How does a protein grip a surface where greasy side chains lie among charges and exposed backbone? It has to cover the nonpolar parts while giving partners to the polar groups it takes out of water. That was the problem a nanobody faced on ENI98_02505, a UPF0250 protein from a Gammaproteobacteria bacterium.

The target sequence: MSTENTLFEFPCEFPLKVMGRHAGEFENHVRQIVARHVDEAEILESKSRPSNNGNFLSVTVIIQAQSKQQLDRIYLDLNASNAVLMTL

The starting nanobody: QVQLVESGGGSVQAGGSLRLSCAASGSTFSYLDMGWYRQAPGKQRELVAAINFLGKSDYADFVKGRFTISRDNAKNTVYLQMNSLKPEDTAVYYCKANYGGGSYLYEDNEYWGQGTQVTVSS

Folding the sequences together gives this model.
Amino acid sequence: MSTENTLFEFPCEFPLKVMGRHAGEFENHVRQIVARHVDEAEILESKSRPSNNGNFLSVTVIIQAQSKQQLDRIYLDLNASNAVLMTL
Amino acid sequence: QVQLVESGGGSVQAGGSLRLSCAASGSTFSYLDMGWYRQAPGKQRELVAAINFLGKSDYADFVKGRFTISRDNAKNTVYLQMNSLKPEDTAVYYCKANYGGGSYLYEDNEYWGQGTQVTVSS
Repeated sequence: MSTENTLFEFPCEFPLKVMGRHAGEFENHVRQIVARHVDEAEILESKSRPSNNGNFLSVTVIIQAQSKQQLDRIYLDLNASNAVLMTL
Repeated sequence: QVQLVESGGGSVQAGGSLRLSCAASGSTFSYLDMGWYRQAPGKQRELVAAINFLGKSDYADFVKGRFTISRDNAKNTVYLQMNSLKPEDTAVYYCKANYGGGSYLYEDNEYWGQGTQVTVSS
């Protein structure tokens, strides 16, 4: 089946971590990107932590990842976003 | 994998300047997101400045206007120019690297330098 060449066995719980400028919509923006590729039932946890007195926001979305190709598509969309400073 | 070596730390009086350098080796520097973090005693490590592999940079509000992050891809080095230093800037400063685009899916994706002490006396 899949030509996966990652260190992970799918499906697996996978923490998508991103950081950007803290604005009220950043966490929602990240969740919207993730939701393009992940069914709602497989978005297991979404949380954020402000840092630097609220200058930046680290967002973690834990998903039940189904394949490397799914993760590749998510990361492509995250990196295309001007709001995302880093993916972790 | 990726090895980071910081330099340029030291002691300075308030109002002074220091320039930190972080030389990276062991990977293609142009794909790295780079950042400077600091940790003062009794405080959590916090982001000071970051510059991603696409050249986008940002700064913590507490240092904006006083510090400038830059990168020289030809020298595989990121810099932090710190001006108008204050005693509250006293901390260990760490260089951090990770592959942009979440490449940790295929290898380790978080690398830290050993830290360099910055001490600002009044």

All structures and binding effects here were computed, and only experiments could confirm them. I number residues sequentially along each chain, without an antibody numbering scheme.

At the start, the binder's L47, A50 and D58 covered the target's M19, F56 and L85, while its D58 and D61 formed salt bridges with target R21. Every substitution was made in the binder and judged against the baseline, the best design up to that point.

## Variant 1: CDR1 and CDR3

The way I see it, D33→N + N98→H + G102→P was a large predicted gain for binding. N33 kept the aspartate's contact with target M86 and added a hydrogen bond to the backbone of T87, plausibly because an amide can donate one. H98 settled against target L88, which asparagine had only grazed. P102 met the target's helical L71 and Y75, where glycine had made no lasting contact, and may also have stiffened the loop. The binder's A50 and N52 picked up M86 too. I cannot divide the credit, and all three substitutions entered the baseline.

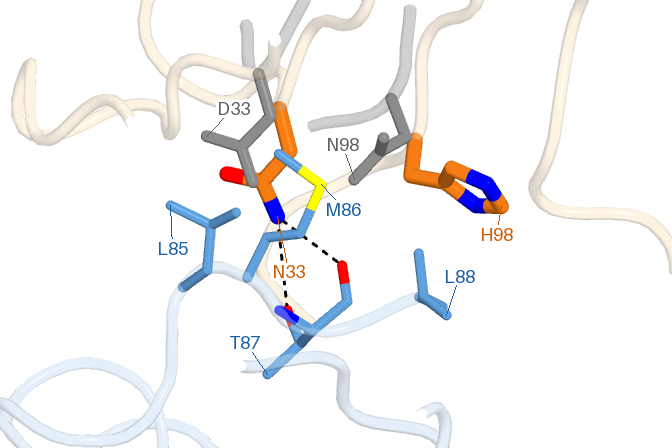
D33→N and N98→H beside target L85, M86, T87 and L88, with old side chains gray, new ones orange and target residues blue. Only one of the repeated predictions is pictured each time, with dashes for its possible hydrogen bonds; the text counts only contacts that most of the models share.

## Variant 2: position 103

The predicted effect of S103→R on binding was negative. This CDR3 serine had brushed target F8, and arginine merely brushed F14. Meanwhile, binder Y104 lost its packing with F8, and D58 its packing with R21. Perhaps the long, charged side chain disturbed the fit without finding a partner.

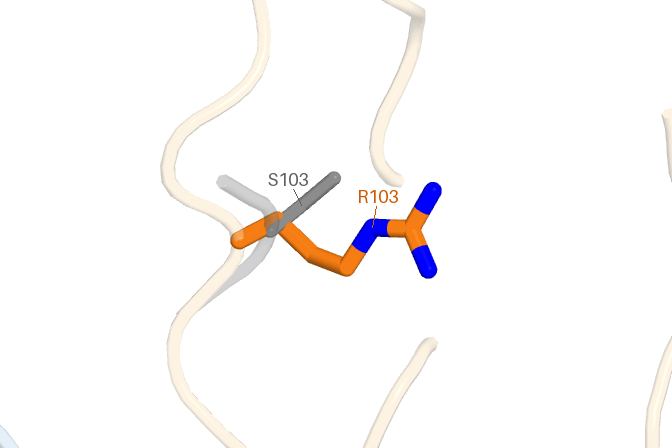
S103→R, with no target residue close enough to be drawn.

## Variant 3: position 53

All told, the F53→L variant was predicted to bind the target more weakly. The CDR2 phenylalanine had rested against target N79, which leucine hardly reached. A flat ring probably covered that amide better than a smaller, branched side chain.

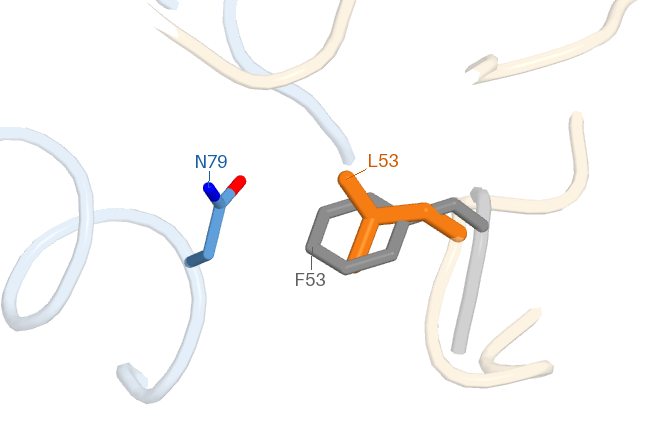
F53→L beside target N79.

## Variant 4: position 50

A50→M made modelled binding much weaker. Alanine's methyl group in CDR2 had sat against target M86, and with methionine the complex could not be placed reliably. I suspect there was too little room, however well the greasy side chains matched chemically.

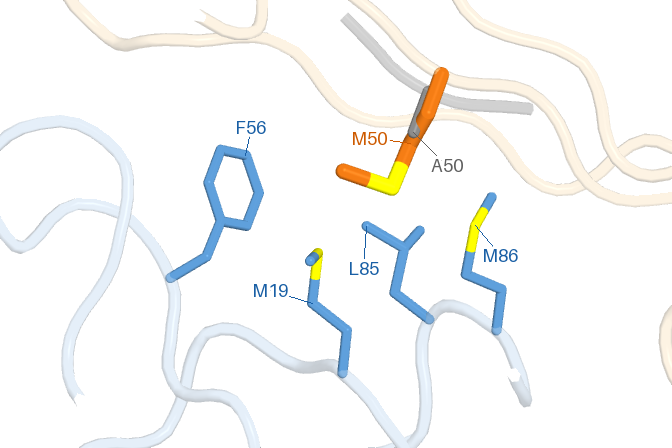
A50→M with target M19, F56, L85 and M86.

## Variant 5: positions 58, 102 and 109

With D58→G + P102→I + N109→M, the binder was expected to bind far less tightly. Glycine removed the CDR2 side chain that paired with target R21 and touched F56 and L85. Isoleucine replaced the proline against L71 and Y75, while N109 had only skimmed L88. No dependable complex emerged, and no one substitution could be blamed.

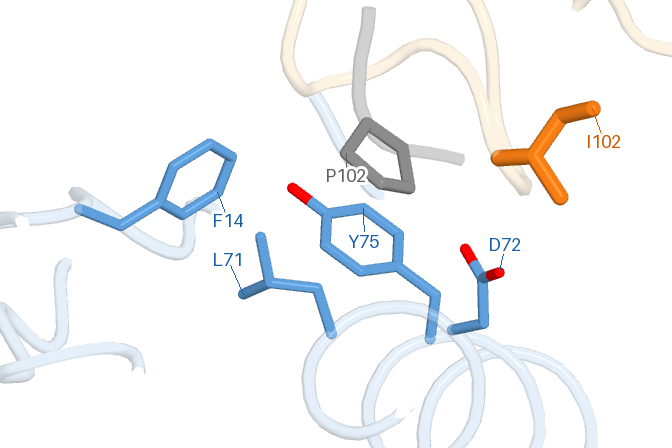
P102→I near target F14, L71, D72 and Y75, overlaid on the baseline pose.

## Variant 6: positions 56, 100 and 106

The K56→V + G100→L + Y106→I variant bound the target far worse in the prediction, leaving the arrangement uncertain. Binder K56 had hydrogen-bonded to the backbone of target N82 and V84, which a valine side chain cannot do. G100 had used its own backbone to bond with target N79 and T87, where leucine may have been too bulky. Y106 had no consistent contact. These effects could not be separated.

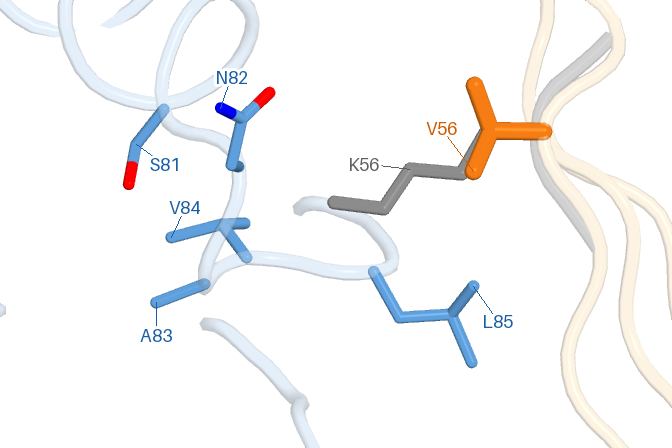
K56→V near target S81 through L85, overlaid on the baseline pose.

## Variant 7: position 58

To my eye, D58→E was a large predicted loss for binding, with no trustworthy placement of the binder. Glutamate preserved the charge that had paired with target R21 but added a methylene group. That extra length may have fitted poorly among R21, F56 and L85.

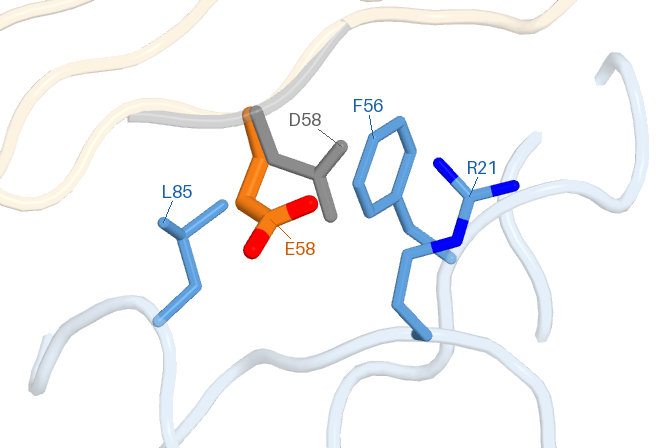
D58→E near target R21, F56 and L85, overlaid on the baseline pose.

## Variant 8: positions 33, 58 and 104

The computed effect of N33→Y + D58→G + Y104→N was strongly negative, and the binding geometry was unresolved. Besides replacing the partners of target T87 and R21, it removed a CDR3 tyrosine that had lain against F8 and K68 and hydrogen-bonded to D72 and the K68 backbone. Asparagine likely lacked the reach for that job, though any of the substitutions could have mattered.

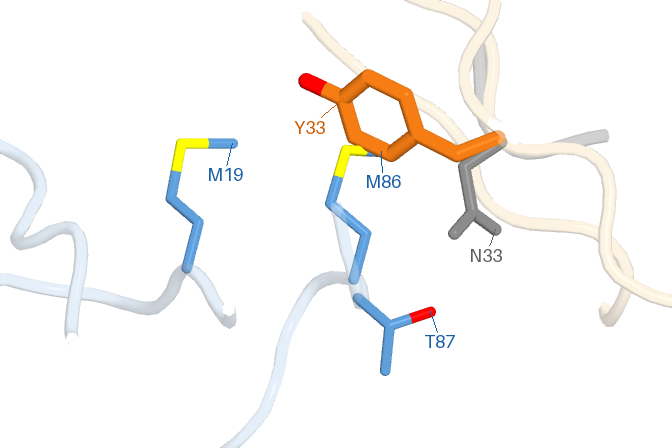
N33→Y near target M19, M86 and T87, overlaid on the baseline pose.

## Variant 9: position 57

Overall, the S57→T variant was predicted to bind much more weakly, with no clear docking arrangement. The CDR2 serine had made only glancing contact with target L85, so the contacts did not explain why an added methyl group cost so much.

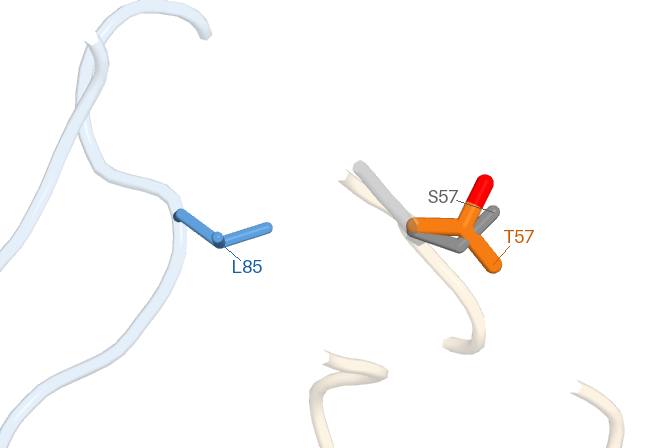
S57→T near target L85, overlaid on the baseline pose.

## Variant 10: position 33

N33→Y alone made predicted binding far weaker, and no convincing complex formed. Asparagine had fitted against target M86 while bonding to the T87 backbone, and a large ring probably could not do both. This substitution was damaging even without its companions from variant 8.

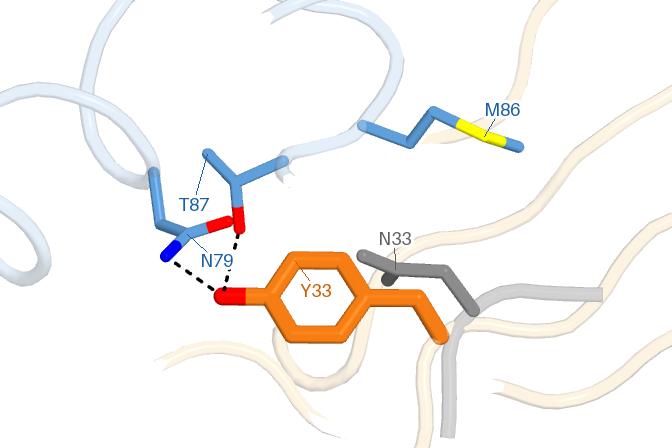
N33→Y with target N79, M86 and T87.

## Variant 11: position 50

With A50→I, the binder was expected to bind much less tightly. Isoleucine touched target L85 as well as alanine's partner, M86. However, binder L47 lost M19, binder N52 lost M86, and D58 lost F56. Taken with the methionine result, this suggested that bulk here pried the neighbors off the target.

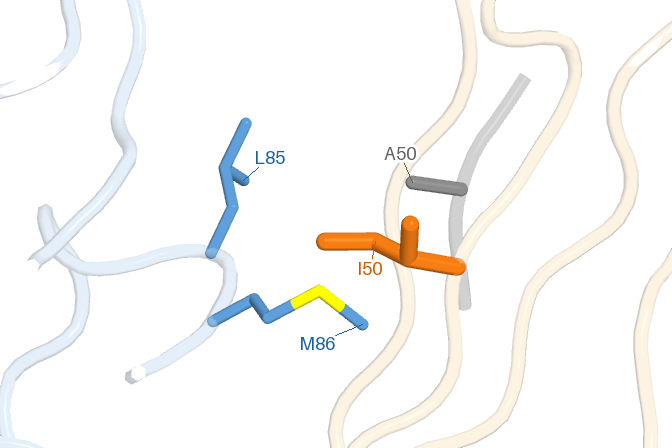
A50→I against target L85 and M86.

## Variant 12: positions 56, 58 and 59

The K56→N + D58→W + Y59→L variant was modelled to bind far worse, without a reliable orientation. Asparagine was probably too short for lysine's bonds to the backbone of target N82 and V84, and tryptophan put bulk where a charge had met R21. Y59 had bonded to R21 through its backbone, which leucine could in principle still do. Their individual roles remained unknown.

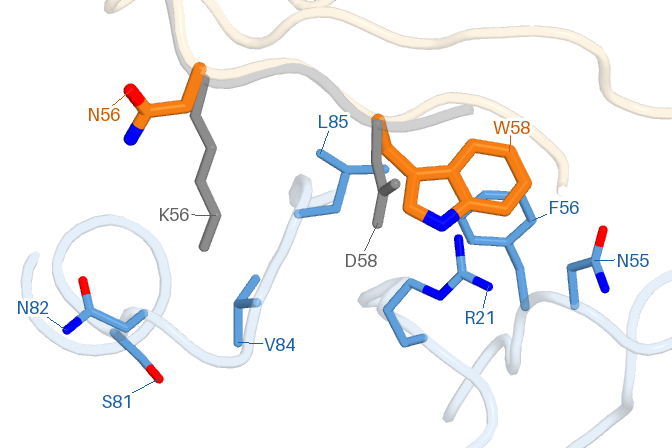
D58→W and K56→N near target R21, F56, N82, V84 and L85, overlaid on the baseline pose.

## Variant 13: positions 58, 98 and 104

As I read it, D58→Q + H98→A + Y104→F was a large loss for predicted binding. Glutamine gave up the charge facing target R21, alanine removed the ring against L88, and phenylalanine lacked the hydroxyl for bonding near K68 and D72. With the complex poorly defined, I could not tell which mattered most.

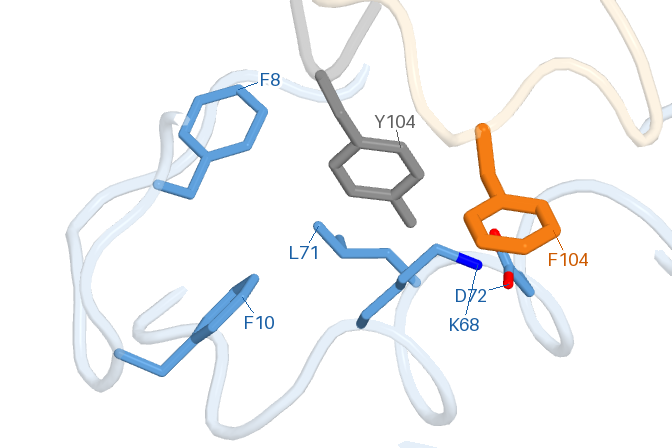
Y104→F near target F8, F10, K68, L71 and D72, overlaid on the baseline pose.

## Variant 14: position 105

The effect of L105→Y on computed binding was positive. The CDR3 leucine had scarcely met target L7, whereas tyrosine lay against N5 and T6. Neighboring Y104 also gained packing with target T6 and D72. A broad ring with a polar tip may have suited this polar N-terminal stretch, and Y105 joined the baseline.

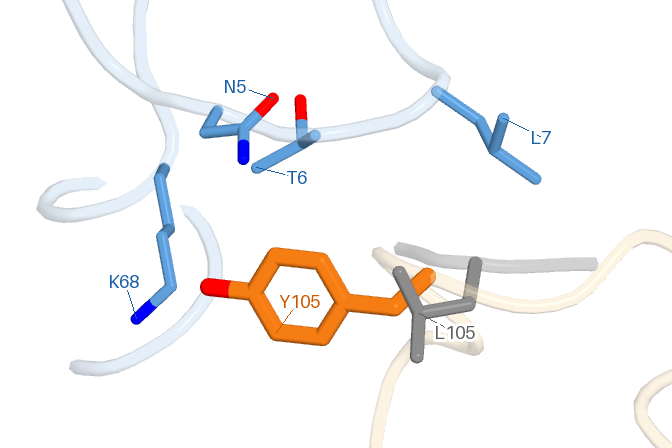
L105→Y with target N5, T6, L7 and K68.

## Variant 15: position 100

On balance, the G100→A variant was predicted to bind more strongly. Its backbone kept the hydrogen bond to target N79 but lost the one to T87, so the contacts did not explain the gain. Alanine may have restrained CDR3 while adding little bulk. It was carried forward.

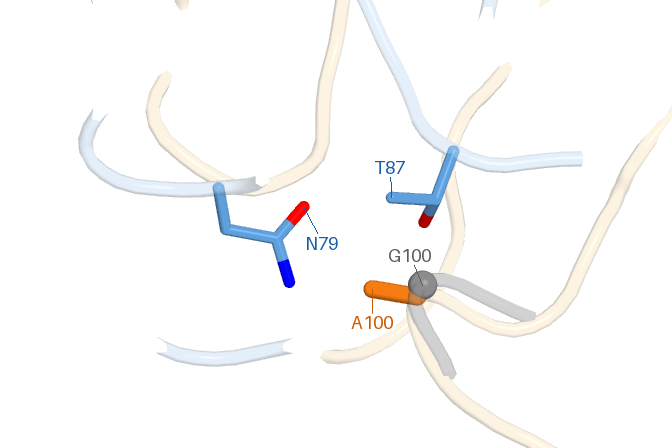
G100→A beside target N79 and T87.

## Variant 16: position 58

D58→A made predicted binding weaker. Alanine still touched target F56 and L85 but lost both the packing and the salt bridge with R21. The binder's framework Q44 and R45 also lost their hydrogen bonds to target N52, and easing a like-charge approach between binder K64 and R21 did not compensate. Since glutamate had also done poorly, aspartate seemed to supply both a suitable charge and a suitable length.

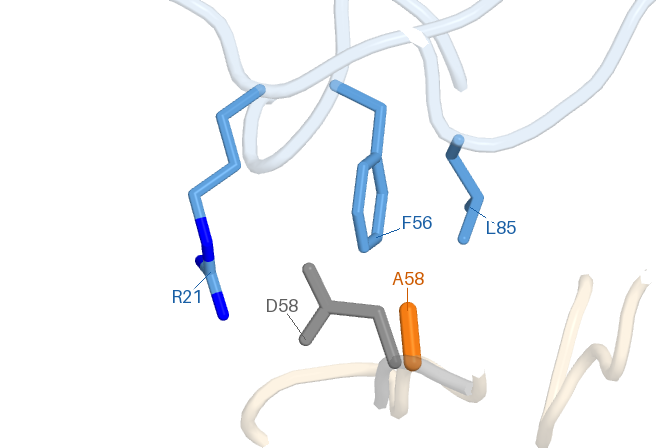
D58→A with target R21, F56 and L85.

## What the target wanted

The best design was variant 15, carrying D33→N + N98→H + G100→A + G102→P + L105→Y. It was predicted to bind far better than the start, with a confidently modelled interface.

Its sequence: QVQLVESGGGSVQAGGSLRLSCAASGSTFSYLNMGWYRQAPGKQRELVAAINFLGKSDYADFVKGRFTISRDNAKNTVYLQMNSLKPEDTAVYYCKAHYAGPSYYYEDNEYWGQGTQVTVSS

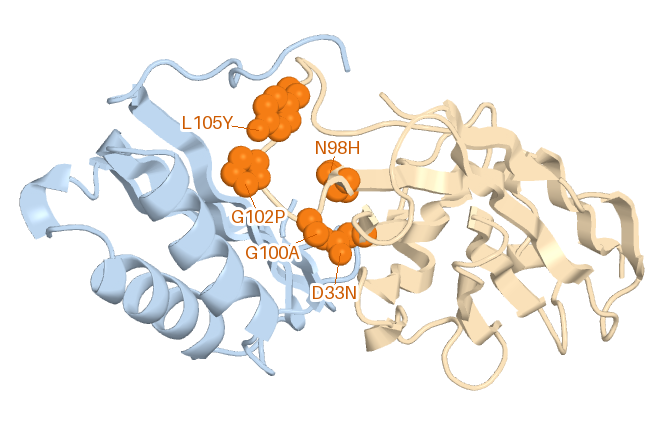
The final complex, with the target pale blue, the binder pale orange and side chains that differ from the start as orange spheres.

Along the target's strands, the predictions favored compact side chains: alanine at binder position 50 against M86, asparagine at 33 bonding to the T87 backbone, and aspartate at 58 paired with R21. Around them, binder L47 covered target M19 and F56, D61 also paired with R21, and K56 reached the backbone of N82 and V84, although these were never tested alone.

Toward the helices and N-terminus, the favored design offered rings: F53 against target N79, H98 against L88, P102 against F8, F14, L71 and Y75, Y104 beside K68 and D72, and Y105 against N5 and T6. Of these, only positions 53 and 105 were isolated. Alanine was preferred to glycine at 100.

The predictions argued against added bulk at binder positions 33, 50 and 57, arginine at 103, a smaller side chain at 53, and either lengthening or removing the acid at 58. Above all, they favored new contacts that left the neighboring ones in place.